The target is a fascin-like domain-containing protein.

Target sequence: MFDIEWLGRRVALRANNGKYVCTKKNGQLAAVSESLGEDEQFVLKLINRPILVLRGENGFVCHHKNSNTLDASRSGYDIFSLLFSDGAYHIKSVNEKFWYVSGSGLVCTDGDKPEDFFFEFVEYGRVGIKGQNGKYLRGDQGGTLMGDGFSVDASSLWEH

Starting minibinder: MKKYKLDELLRFYFSDDYVLIAEFGDEFDYYYDEEYDYDEIIDSSNKERYLFELEHKGKKIALLFMVDINGNEYYYLFQKRKV

A model of the two together, with the target as the first chain:
């Protein structure tokens, strides 16, 4: 099995033999590189999932009532747009505003400018979503979506 | 279980022909298309599907990630058919 190594806007593929996939000069792919340099890093783009619906351990993500903040504990869900930007993603709500993580760690959906979110695809089709602050989106104890997760765990893994 | 042809999936999303070049193992193995029935791979692994495009210096690779009903993880690498 390949391991995907997440390098911000880039990824590397490490084969079971411990070597990295690279594109050789003849165009052939091979897991032959022992070093992680320019030829071993790829821009990875998710192709077949243009919309975002997130389900976590406590339920789906949707807006809190009359709010620009998000509830991660609902039986119903909101649909968000996922926009690719050079190895990262911008997330947009139906009101054409963008997600961002506030200084308090609260995920807000009323941004005039996008923020980069880094999707790290893990086992069983789940994803960790890391903000520009280097922390993962997680559902807190109150059911609010926060961008303050230090690690990938049950509260910060999402079914997409 | 749903069935569909993997080459139709790749053509739908990429508008190009791709050939299977590797799957999970100790190192990359090269599989020539045409003699490999990867429709059955889709059928046996149809639980979770992510289709990625990887790009380096204009060269593009498709990566299909699948998980079967038993939780086994599968990775399939495809390269754009040379024309």
């Amino acid at each position: 099995m390949f391991d995907i190594e997440w390098l911000g806007r880039r990824v590397a593929l490490r084969a079971n033999n411990g070597k990295y996939v690279c594109t050789k000069k003849n165009g052939q792919l091979a897991a032959v590189s022992e070093s992680l340099g320019e030829d071993e890093q790829f821009v990875l783009k998710l192709i077949n999932r243009p919309i975002l619906v997130l389900r976590g351990e406590n339920g789906f993500v949707c807006h809190h009532k009359n709010s620009n903040t998000l509830d991660a504990s609902r039986s119903g869900y909101d649909i968000f747009s996922l926009l690719f930007s050079d190895g990262a993603y911008h997330i947009k709500s139906v009101n054409e505003k963008f997600w961002y993580v506030s200084g308090s760690g609260l995920v807000c959906t009323d941004g005039d400018k996008p923020e980069d979110f880094f999707f790290e695809f893990v086992e069983y089709g789940r994803v960790g979503i890391k903000g520009q602050n280097g922390k993962y989106l997680r559902g807190d104890q109150g059911g609010t979506l926060m961008g303050d997760g230090f690690s990938v765990d049950a509260s910060s893994l999402w079914e997409h | 279980m749903k069935k569909y042809k993997l080459d139709e999936l790749l053509r739908f999303y990429f508008s190009d022909d791709y050939v299977l070049i590797a799957e999970f193992g100790d190192e990359f193995d090269y599989y020539y298309d045409e003699e490999y029935d990867y429709d059955e791979i889709i059928d046996s692994s149809n639980k979770e599907r992510y289709l990625f495009e990887l790009e380096h210096k204009g060269k593009k690779i498709a990566l299909l990630f699948m998980v079967d009903i038993n939780g086994n993880e599968y990775y399939y690498l495809f390269q754009k058919r040379k024309v």

All structures and changes in binding described here were predicted by computation, and none was measured.

The first variant, F14N+K57D+L63F, left predicted binding about level with the starting design. Binder F14 gave up its contact with target I47, and K57 lost its salt bridge to target D39. The new F63 reached I47, where leucine had only grazed target I4. These changes may have offset one another, and the starting design remained the parent sequence.

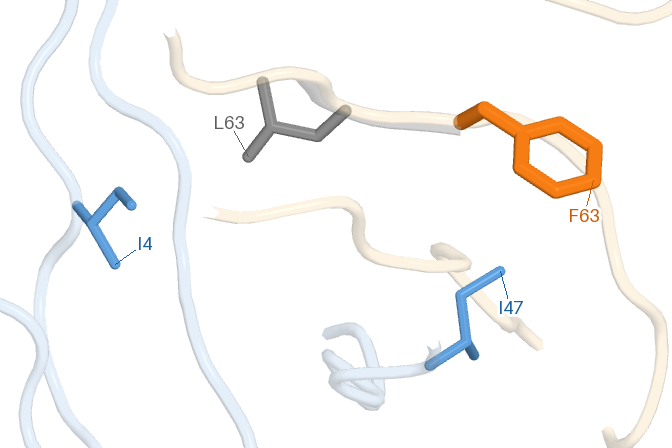
L63F is shown with target I4 and I47, with the old side chain in gray, the new one in orange and target residues in blue. The close-ups each come from a single predicted structure, whose polar contacts are dashed; the description keeps to bonds found in a majority of the models.

F14L+L51E+I61F gave a predicted loss, and the binder could not be placed reliably. In the parent sequence, F14 and L51 both lay against target I47, and I61 against target L29. L51 also paired its backbone with I47 and contacted target N48. Putting a charge beside I47 was a plausible cause, though the three mutations were not separated.

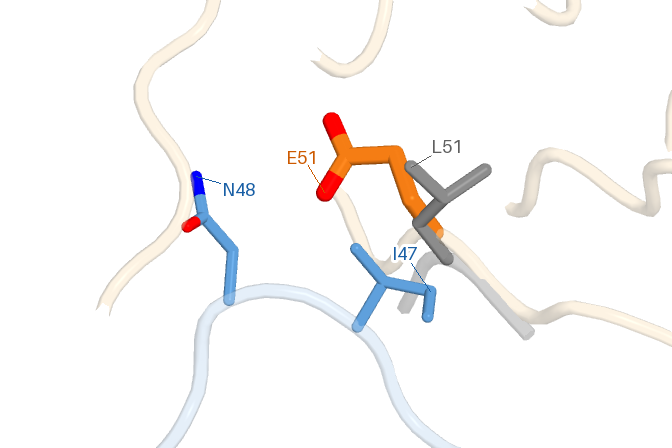
Binder L51E is shown beside target I47 and N48.

The calculation also disfavored Y30I+L54Y+I61L, returning no dependable complex. Binder Y30 had made no lasting contact, I61 had touched target L29, and L54 had sat among target L13, F42 and L44. Tyrosine may have been too bulky or polar for that hydrophobic patch, but the other mutations could have contributed.

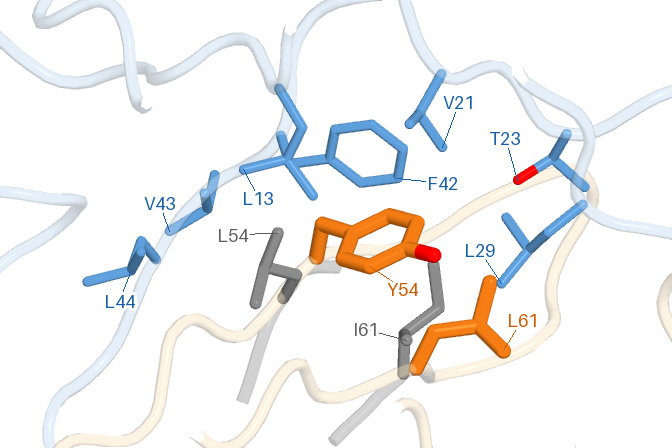
L54Y and I61L are overlaid on the parent sequence's pose, near target L13, L29, F42 and L44.

E48S alone produced a predicted loss and an uncertain binding position. Binder E48 had rested against target G125, a modest contact that did not readily explain the result. One possibility was that its negative charge complemented the nearby target R49.

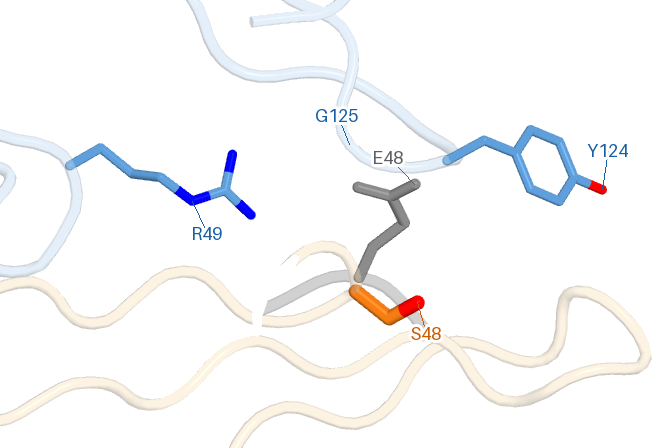
Binder E48S appears with target R49, Y124 and G125.

Y50N was strongly disfavored by the calculation. Binder Y50 had fitted against target L46, R49, F121 and G125 while hydrogen bonding to the G125 backbone. Asparagine probably lacked both the surface to cover this site and the reach to keep that bond, and no convincing complex emerged.

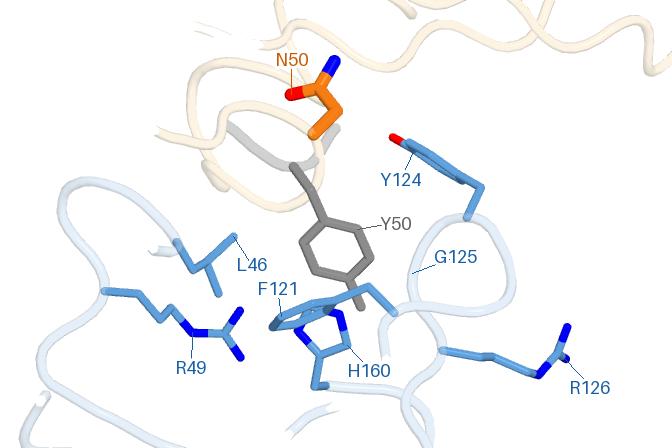
Binder Y50N is drawn among target residues including L46, R49, F121 and G125.

A predicted loss followed from E53L, which left the docking unresolved. Binder E53 had paired its backbone with target K45 and leaned on target I47. Leucine can in principle do both, so the contacts alone did not account for the loss. Attraction between the glutamate and K45 may have mattered, although no salt bridge was seen.

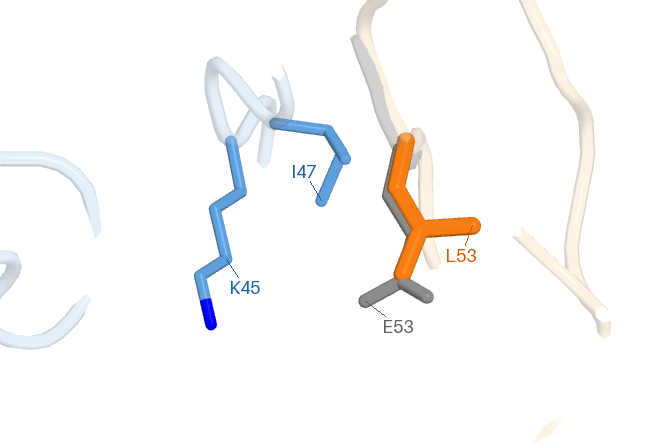
Binder E53L is shown next to target K45 and I47.

E53Y brought a large predicted loss, again without a trustworthy placement. Tyrosine generally suits a β-strand, so poor strand propensity was an unlikely cause. Removing the charge and adding a bulky ring near target K45 and I47 seemed more plausible.

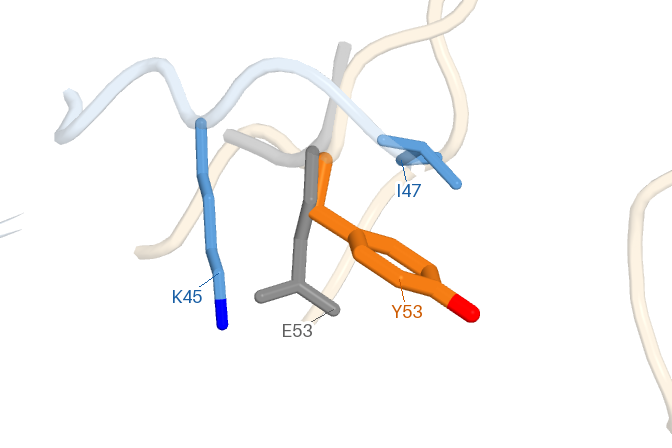
Binder E53Y is shown with target K45 and I47.

The calculation strongly disfavored D26E+E27Q+Y50I and found no clear binding mode. Binder loop residues D26 and E27 had made no persistent target contact, which pointed toward position 50 without isolating it. Together with Y50N, this suggested that the site around target F121 and G125 needed tyrosine's ring, its hydroxyl or both.

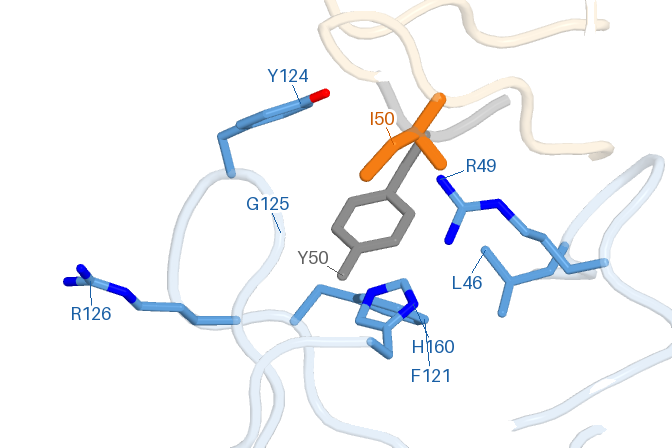
Binder Y50I appears among target residues including L46, R49, F121 and G125.

F24I+Y30F+E53D gave a large predicted loss and no reliable complex. Binder F24 had only brushed target F2, and Y30 had lacked a steady partner, while E53 belonged to the strand paired with the target. Aspartate keeps the charge but is shorter and less suited to strands. If it was responsible, negative charge alone was insufficient at position 53.

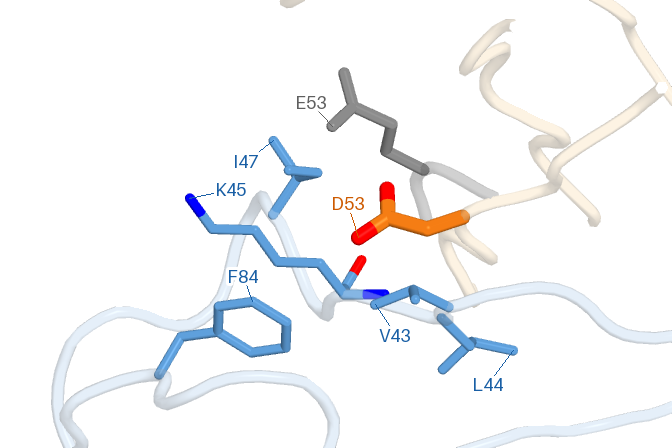
E53D is overlaid on the parent sequence's pose, near target V43, L44, K45 and I47.

E27T+F28Y+E73I was about neutral in the calculation and was not kept. Binder positions 27 and 28 made no regular target contact before or after. I73 still touched target E123 but could not make glutamate's hydrogen bond to the target Y124 backbone. That bond was perhaps dispensable, or was offset by a new salt bridge between binder E48 and target R49.

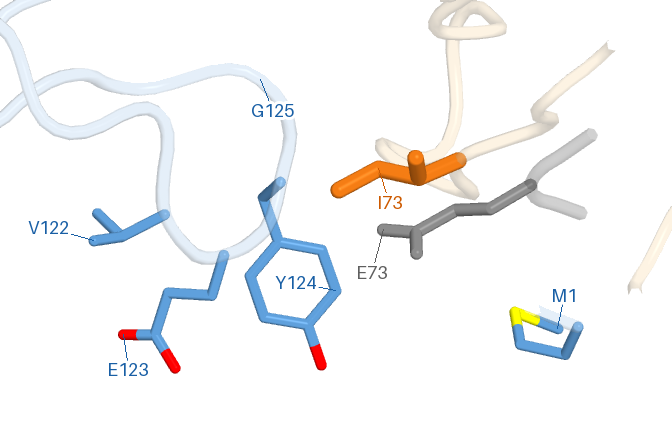
Binder E73I is drawn with target residues including E123, Y124 and G125.

D26I+Y30L+E53T was heavily disfavored by the calculation, with the binder's position left in doubt. Of the residues replaced, only E53 had consistently contacted the target. Threonine favors strands but lacks glutamate's length and charge, so the result fitted a specific preference for glutamate, although the accompanying mutations prevented a clean assignment.

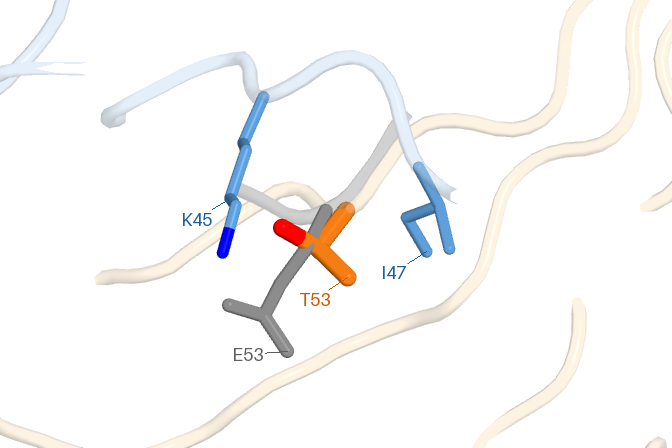
Binder E53T appears beside target K45 and I47.

L6V+S44I+Y75F delivered a predicted gain and became the parent sequence. Binder positions 6 and 44 had no stable target contact in either form. Y75 had lain against target F2, whereas F75 only skimmed target I4. Elsewhere, binder E48 formed a salt bridge with target R49, and binder L77 met target L13. The benefit may have come from a small shift in how the binder sat, but it could not be credited to any one mutation.

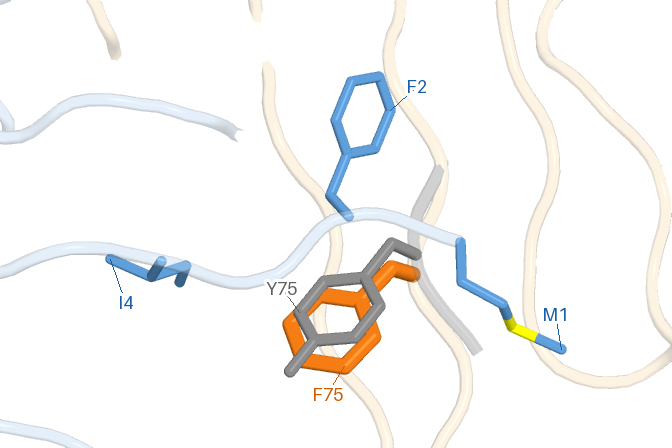
Binder Y75F is shown with target M1, F2 and I4.

On this new background, E48Q+L54F+E73I caused a large predicted loss and yielded no credible arrangement. E48Q removed the charge that paired with target R49, while L54F may have crowded the patch formed by target L13, F42 and L44. E73I removed the side chain bonded to target Y124, but it had been tolerated in an earlier combination, making the other two likelier causes.

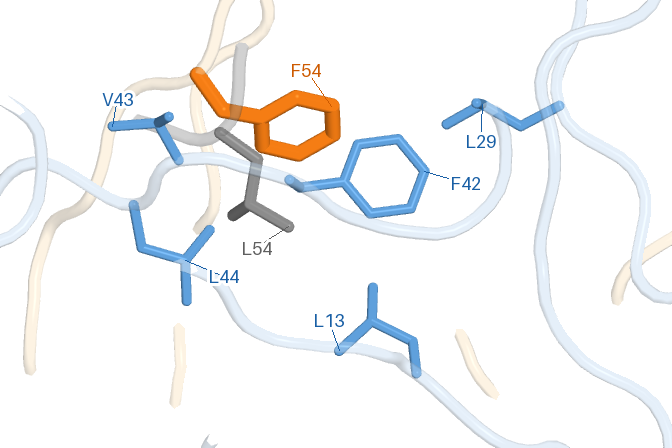
Binder L54F is drawn among target L13, L29, F42, V43 and L44.

I21L was favored by the calculation and carried forward. Both side chains contacted target L29, but with leucine present, binder D29 also met target N16 and hydrogen bonded to its backbone. Leucine has the same volume as isoleucine and branches farther from the backbone. That change in shape may have let the neighboring binder strand settle closer to the target.

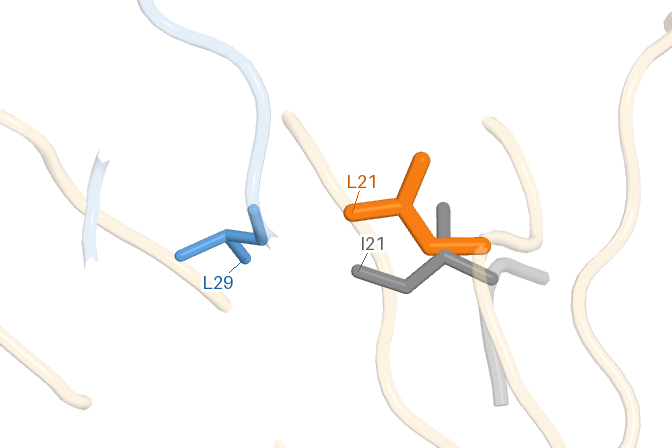
Binder I21L is shown against target L29.

H56N+M66T+L77F added a further predicted gain and became the parent sequence. Binder L77 had by then only grazed target L13 and L29, whereas F77 pressed against both and against target F2, suggesting that the ring filled spare hydrophobic space. N56 kept histidine's hydrogen bond to the target E38 backbone and also bonded to that of Q41. Position 66 still had no steady partner.

The surroundings shifted too. Binder F24 reached target V21, Y31 met target L29, and the F28 backbone bonded to target N16. Binder Y50, K59 and I61 lost contact with target L46, T23 and L29, respectively. Both F77 and N56 offered reasonable explanations for the gain, but neither was tested alone.

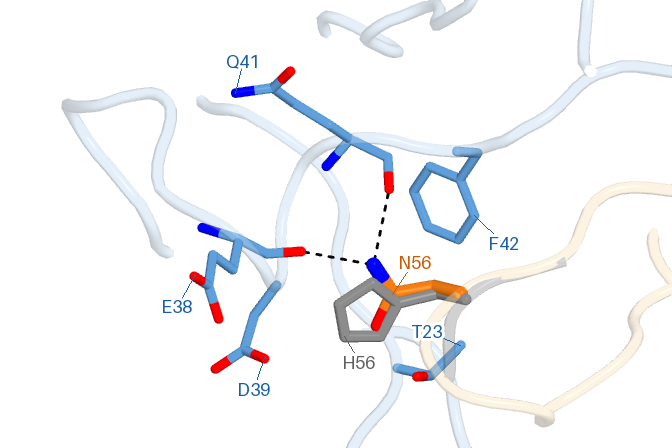
Binder H56N appears with target T23, E38, D39, Q41 and F42.

E48S+K59R+V83Q resulted in a large predicted loss. S48 lost the salt bridge to target R49 and made only glancing contact with target G125. R59 gained hydrogen bonds to the backbones of target K24 and K25, which lysine had scarcely reached, and position 83 remained without a partner. Several packing contacts elsewhere were exchanged. Since E48S had also been disfavored alone, the missing glutamate was the likeliest cause, and the added hydrogen bonds did not rescue the variant.

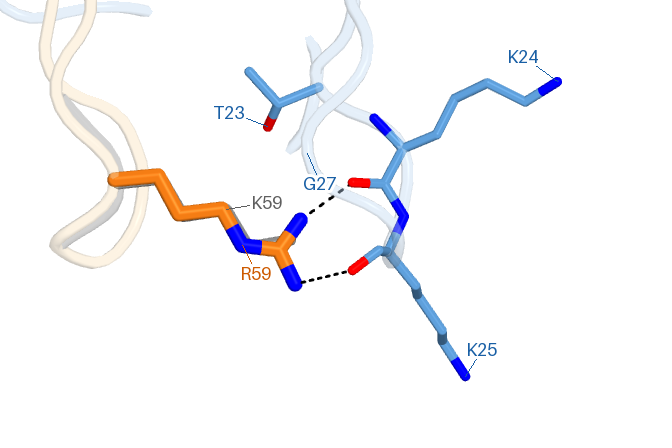
Binder K59R is shown with target T23, K24, K25 and G27.

The best design overall carried L6V+I21L+S44I+H56N+M66T+Y75F+L77F. It showed a large predicted gain over the start and had a confidently modelled interface.

Final sequence: MKKYKVDELLRFYFSDDYVLLAEFGDEFDYYYDEEYDYDEIIDISNKERYLFELENKGKKIALLFTVDINGNEYFYFFQKRKV

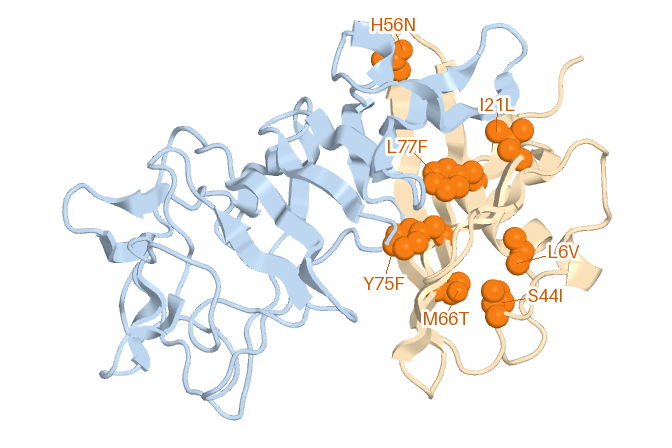
The whole final complex is shown with the target in pale blue, the binder in pale orange and the side chains that differ from the start as orange spheres.

Against this target, the predictions favored a binder strand whose positions 51, 53 and 55 paired with the backbones of target I47, K45 and V43. Along that strand, they favored glutamate at 48 opposite target R49, tyrosine at 50 against target G125, and glutamate at 53 beside target K45 and I47. The best design also kept hydrophobic L51, F52 and L54, with F52 covering target L44, L46 and F121.

Around that strand, the favored binder had leucine at 21 and, as parts of combined mutations, phenylalanines at 75 and 77 near target F2 and a hydrogen-bonding asparagine at 56. The clearest things to avoid were removing the charge at binder position 48, shrinking Y50 and replacing E53. A charge at 51 or an aromatic ring at 54 also looked unfavorable, though each was tested only alongside other mutations. Every predicted gain left binder residues 48 to 55 intact and adjusted the structure around them.